User: The serine that carries the phosphopantetheine arm of acyl carrier protein lies at one end of this binding site, among acidic and hydrophobic side chains. What makes a 90-residue minibinder better against it?

Target: MTDDVLLNKTDDALEKNVLERVKSMVSKQLTADPSQVVLNARFIEDLGADSLDTVELVMAFEEEFSLDISEEAANKIMTVGDAVKFITHELQNKK

Starting binder: SEEEKRKAIEKVRKIAEEKGIDEKIIEELVEAQKEIKGRNYRYIYAIKLFLLEGGNEPALEKLLSKMEKFLSKDIYERLKEALYKIVKQQ

This is the structural model for those sequences.
């Protein structure tokens, strides 16, 4: 709920779907408490990811959402919110 | 893509050279990385980060554990051999 203000109304359903899938993947891969996987949570600093974890998270996002994520884009994905925003944007562009 | 893979390999090569790793070991690593197929080439970026962070044996074992699941046995063993030589040199 606290992170809902970051979602705009026209994309609400898609962004919520992306968020739920990203939270599940991140919780599972990082063995993180789901309550900690919030939009402003930083993968490394807050959720305990190491650099290998971040590479694998990007690979997992690519596979789950059928996306290509450039190395430049991957380097900008530092929080759960960064991932959700990037993925949602890319999915909107696939239409 | 093949271009992104080539860029990744070159980044690893440059870092290994900067760290003074023996050129024969660097070439073994480069040649093994060339054989990685498909999306798995992204493990080359994991190798890059491993080297930048001054990787140790526990970190290497974690990396190898993941690569073993997704890479062919031949490619995995070649990477393992090269990477362990790097850890021993350091």
């Amino acid at each position: 709920m606290t992170d809902d203000v970051l979602l705009n109304k026209t994309d609400d359903a898609l962004e919520k779907n992306v968020l739920e899938r990203v939270k599940s993947m991140v919780s599972k891969q990082l063995t993180a408490d789901p309550s900690q996987v919030v939009l402003n949570a930083r993968f490394i600093e807050d959720l305990g990811a190491d650099s290998l974890d971040t590479v694998e998270l990007v690979m997992a996002f690519e596979e789950e959402f059928s996306l290509d994520i450039s190395e430049e884009a991957a380097n900008k994905i530092m929080t759960v919110g960064d991932a959700v925003k990037f993925i949602t944007h890319e999915l909107q562009n696939k239409k | 893509s093949e271009e992104e893979k080539r860029k990744a390999i070159e980044k690893v090569r440059k870092i290994a050279e900067e760290k003074g790793i023996d050129e024969k070991i660097i070439e073994e690593l480069v040649e093994a990385q060339k054989e990685i197929k498909g999306r798995n080439y992204r493990y080359i970026y994991a190798i890059k980060l491993f080297l930048l962070e001054g990787g140790n044996e526990p970190a290497l074992e974690k990396l190898l554990s993941k690569m073993e699941k997704f890479l062919s046995k031949d490619i995995y063993e070649r990477l393992k051999e090269a990477l362990y030589k790097i850890v021993k040199q350091q």

Model: Each round compares one substitution with the incumbent, the best design so far. All structures and shifts in binding come from computation, and none is checked by experiment.

User: What does R to Y at position 39 do?

Model: The variant is predicted to bind more weakly. R39, on binder helix 3, forms a salt bridge with target E62, which neutral tyrosine cannot do. The tyrosine's own placement is uncertain.

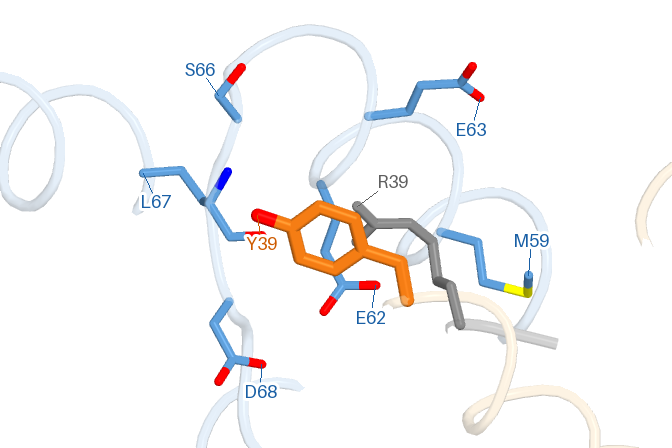
R to Y at position 39 near target E62, with the old side chain gray, the new one orange and target residues blue. These views use one predicted model apiece and draw its polar contacts as dashes; a bond that most other predictions lack is treated as absent in the text.

User: And K to Y at position 66?

Model: Predicted affinity falls. K66, on binder helix 4, rests against target L52 and pairs with target E56. Tyrosine touches both and hydrogen bonds to target Q29 and D53, but that apparently fails to replace the salt bridge.

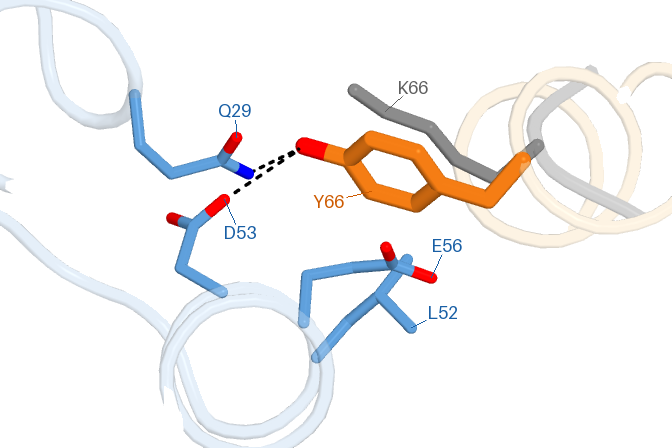
K to Y at position 66, with target Q29, L52, D53 and E56.

User: What about K to Y at position 48?

Model: Predicted binding is about the same, so the incumbent stays. The helix 3 lysine forms a salt bridge with target E71, while tyrosine finds no lasting contact. This bridge seems dispensable.

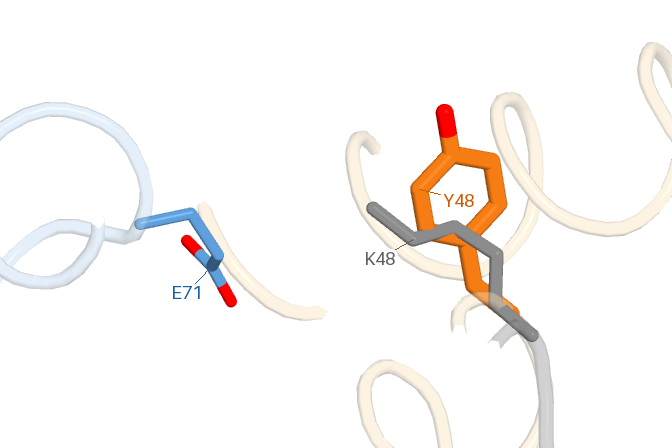
K to Y at position 48, with target E71.

User: How does R to N at position 42 fare?

Model: It is predicted to destabilize the complex greatly. From helix 3, R42 lies against target M59, pairs with target E62 and hydrogen bonds to the target's I69 backbone. Asparagine cannot be placed reliably and may be too short to reach these partners.

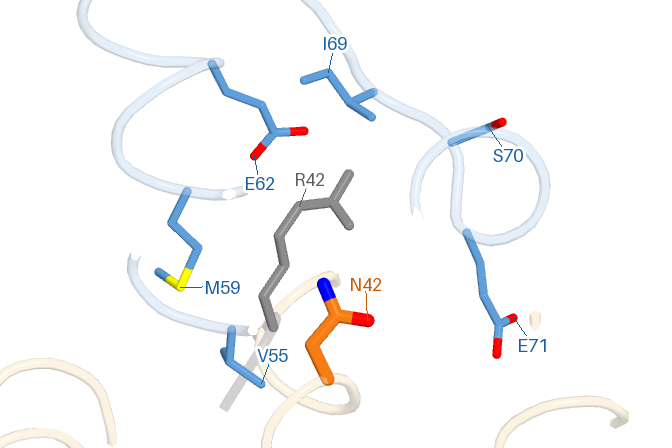
R to N at position 42, with target M59, E62 and I69.

User: And Y to F at position 43?

Model: Predicted affinity falls. The ring, on helix 3, still meets target M59, but removing the hydroxyl ends the hydrogen bond to target E56, a likely cause. Elsewhere, binder R39 and R42 gain packing, while binder E4 comes close to the like-charged target E71.

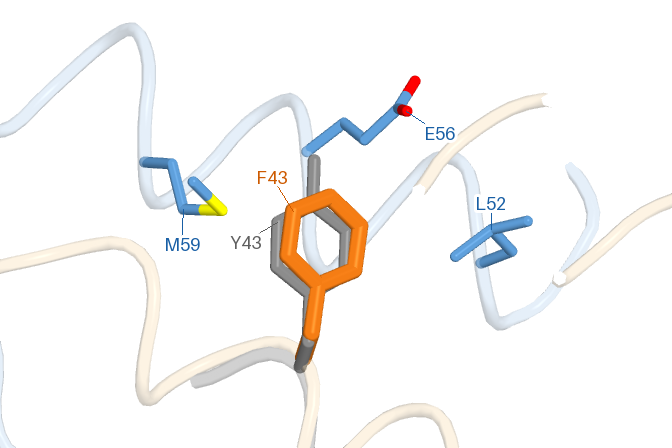
Y to F at position 43, with target E56 and M59.

User: What happens with E to K at position 53?

Model: The design is predicted to bind more weakly. Binder E53, on helix 3, hydrogen bonds to target S51, and the lysine's position is unresolved. Lysine's side chain cannot accept a hydrogen bond, which may matter more here than the target's overall negative charge.

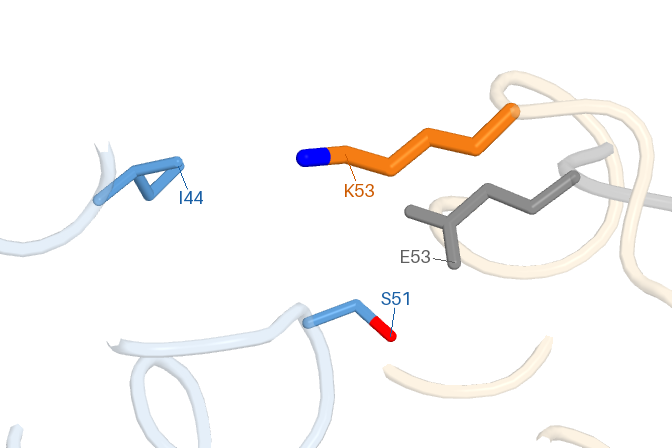
E to K at position 53, with target I44 and S51.

User: And Y to I at position 45?

Model: Predicted affinity rises, and this variant becomes the incumbent. Both side chains reach from helix 3 to target E71. With isoleucine, binder E4 also touches target S70 and hydrogen bonds to the target's E71 backbone, while binder R39 settles against target E62. The smaller residue may let its neighbours fit more closely.

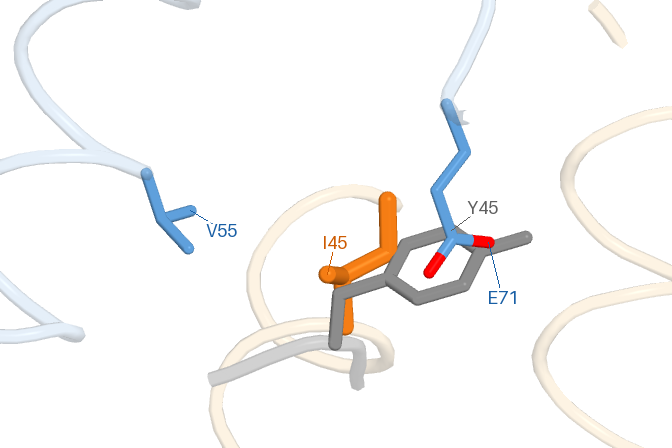
Y to I at position 45, with target V55 and E71.

User: What does A to L at position 46 do?

Model: The variant is predicted to bind far more weakly. The helix 3 alanine sits directly against target V55. Leucine has no dependable placement, and probably needs more room than this spot offers.

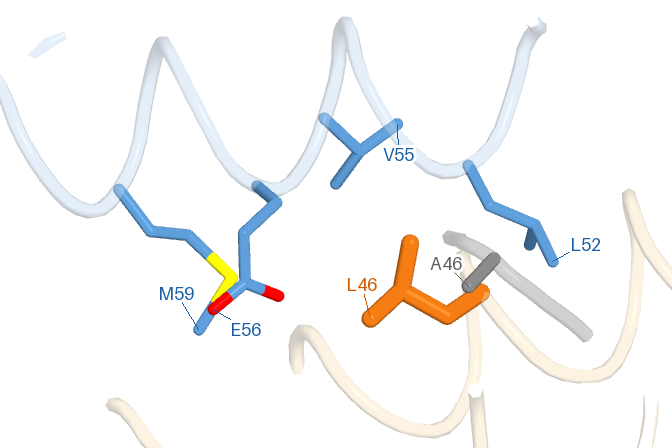
A to L at position 46, with target L52, V55, E56 and M59.

User: How about K to H at position 11?

Model: Predicted affinity is essentially unchanged, and lysine stays. K11, on binder helix 1, forms a salt bridge with target E71, whereas histidine holds no steady contact. As at binder position 48, pairing with that glutamate seems to add little.

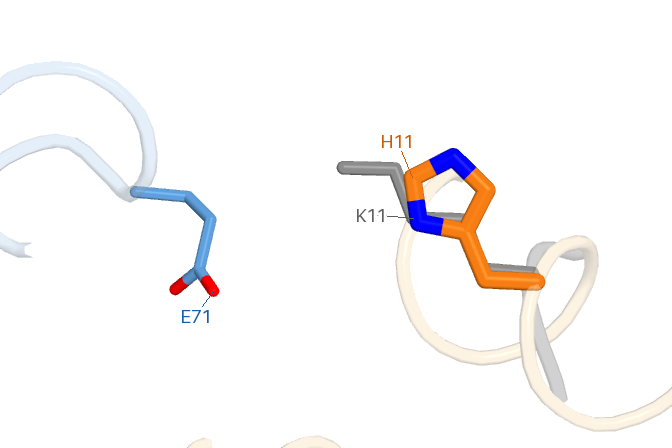
K to H at position 11, with target E71.

User: And the round with Y to W at position 41?

Model: This substitution is predicted to stabilize the complex, and it joins I45 in the incumbent. The helix 3 tyrosine only grazes target I69, and tryptophan makes no persistent target contact, so direct contacts do not explain the gain. The effect may be indirect: binder I45 now meets target V55, while binder K66 leaves target L52.

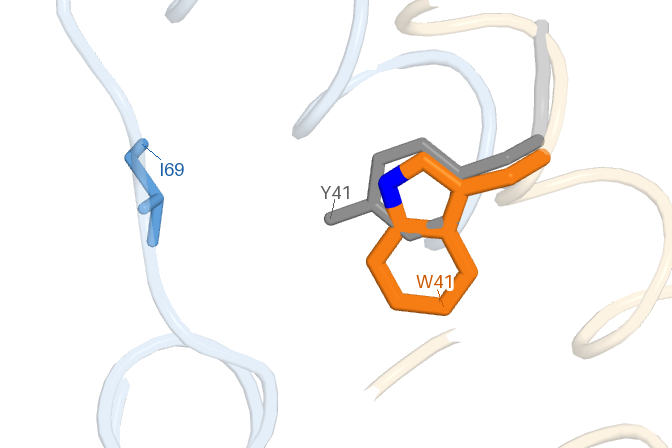
Y to W at position 41, with target I69.

User: What about R to M at position 39?

Model: Predicted affinity falls. In this incumbent, arginine lies against target E62 and hydrogen bonds to the target's L67 backbone. Methionine touches target E62 and E63 but offers neither that bond nor a positive charge, probably a poorer match for an acidic patch. Binder K66 also regains target L52, and binder I45 loses target V55.

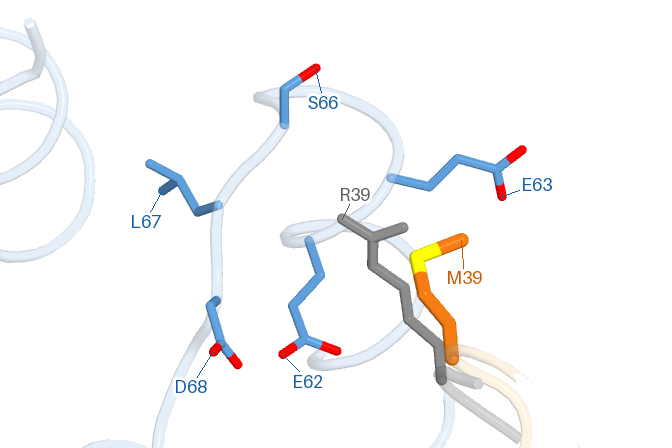
R to M at position 39, with target E62, E63 and L67.

User: And A to V at position 46?

Model: It is predicted to destabilize the complex severely. Valine keeps alanine's contact with target V55 and adds target L52, with the same shifts at binder I45 and K66 as in the previous round. Together with leucine, this suggests crowding, though valine's lower helix propensity may contribute.

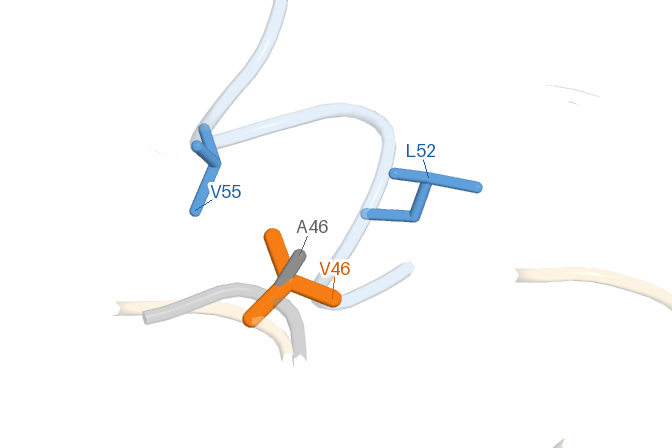
A to V at position 46, with target L52 and V55.

User: How does L to H at position 63 fare?

Model: Predicted affinity falls steeply. The helix 4 leucine just brushes target L52. Histidine presses against that residue, and binder K62 loses its contact with it. A polar ring may suit this hydrophobic spot poorly.

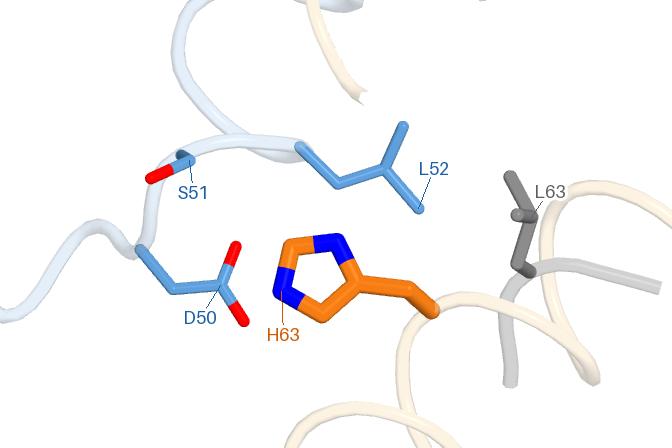
L to H at position 63, with target D50, S51 and L52.

User: And L to Y at position 63?

Model: This variant is also predicted to bind far more weakly. Tyrosine makes fuller contact with target L52 than leucine does, and binder E4 approaches the like-charged target E71. Both rings fare badly despite touching more, so leucine's shape may matter to the binder's own packing.

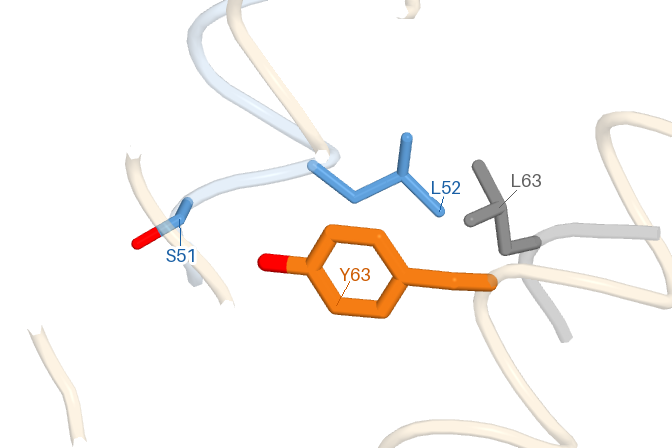
L to Y at position 63, with target S51 and L52.

User: What does K to N at position 66 do?

Model: It is predicted to destabilize the complex. Asparagine touches target L52 and E56, but the salt bridge to the latter becomes a hydrogen bond. As with tyrosine here, the missing charge is the likely cost.

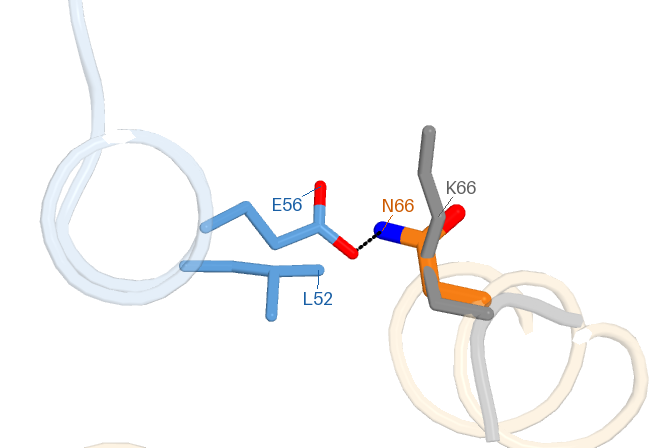
K to N at position 66, with target L52 and E56.

User: What about R to H at position 42?

Model: The design is predicted to bind far more tightly, and H42 joins W41 and I45 in the incumbent. Histidine still lies against target M59 and E62, with a hydrogen bond to that glutamate replacing the salt bridge. Arginine's contacts with target V58 and I69 disappear, as does binder I45's with target V55. The contacts alone do not explain so large a gain. Perhaps a compact ring fits with less strain than arginine while offering more surface than asparagine.

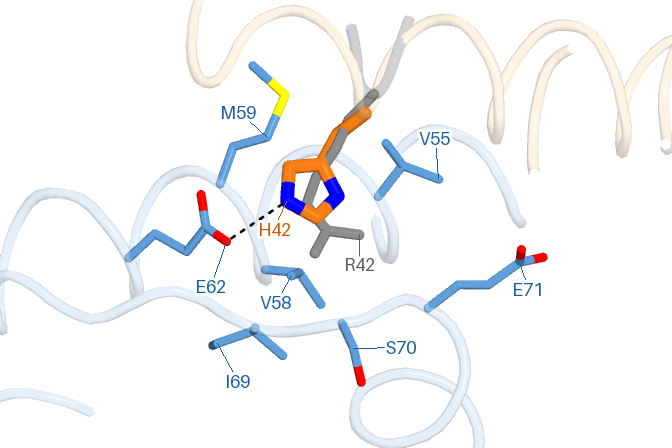
R to H at position 42, with target V58, M59, E62 and I69.

User: And R to W at position 39?

Model: Predicted affinity falls sharply. In this incumbent, R39 forms salt bridges with target E62, E63 and D68 and bonds to the target's L67 backbone. Tryptophan merely rests on target E62 and E63, and binder A46 loses target V55. Every replacement tried here points to a need for arginine's charge and hydrogen bonding.

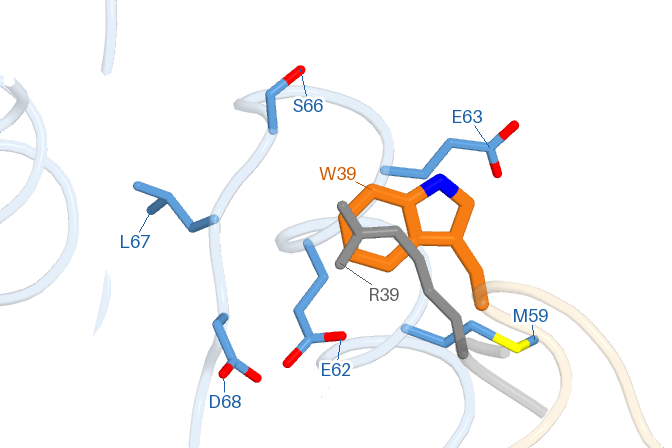
R to W at position 39, with target E62, E63, L67 and D68.

User: What happens with K to E at position 11?

Model: Predicted binding holds about level, so the incumbent stays. The salt bridge with target E71 gives way to neighbouring negative charges. Binder Y43 gains contact with target L52, binder K62 pairs with target D53, and binder R39 loses its bridge to target E63. These shifts may offset one another, though the histidine result also suggests a tolerant position.

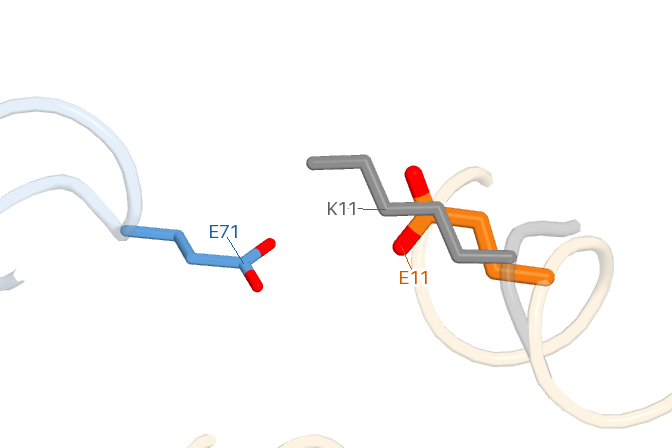
K to E at position 11, with target E71.

User: And E to L at position 57?

Model: Predicted affinity is much the same, and glutamate is kept. Neither side chain at this helix 4 position engages the target steadily, which probably explains the indifference.

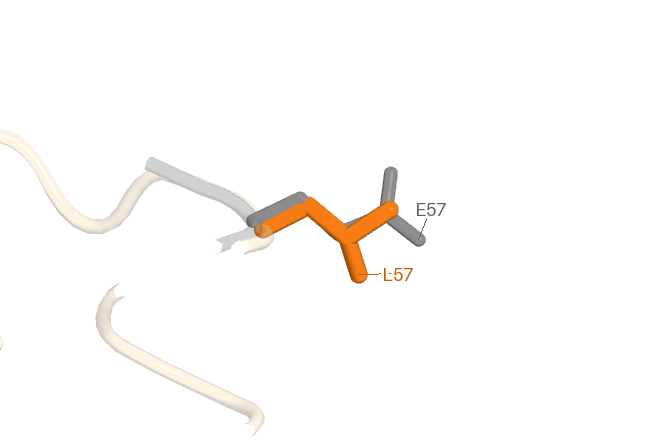
E to L at position 57, with no target residue near enough to show.

User: Which design is best overall?

Model: It combines Y to W at position 41, R to H at position 42 and Y to I at position 45, and is predicted to bind far more tightly than the starting binder.

Its sequence: SEEEKRKAIEKVRKIAEEKGIDEKIIEELVEAQKEIKGRNWHYIIAIKLFLLEGGNEPALEKLLSKMEKFLSKDIYERLKEALYKIVKQQ

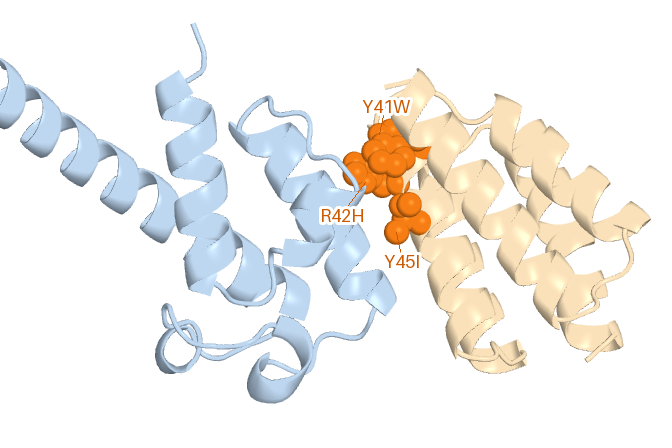
The whole final complex, with the target pale blue, the binder pale orange and side chains that differ from the start as orange spheres.

User: What does this target want from a binder?

Model: The predictions favor an interface carried by binder helix 3: arginine at 39 for target E62, E63 and D68, histidine at 42 against target M59 and E62, and tyrosine at 43 with its hydroxyl on target E56. They also favor isoleucine over tyrosine at 45, a small alanine at 46 against target V55, and glutamate at 53 for target S51, which binder L49 also touches. Tryptophan at 41 seems to help indirectly. On binder helix 4, they favor leucine at 63 and lysine at 66 for target E56, while binder K62 pairs with target D50.

Binder positions 11, 48 and 57 tolerate the substitutions tried. The changes to avoid are added bulk at 46, rings at 63, asparagine at 42, phenylalanine at 43, lysine at 53 and neutral side chains at 39 or 66.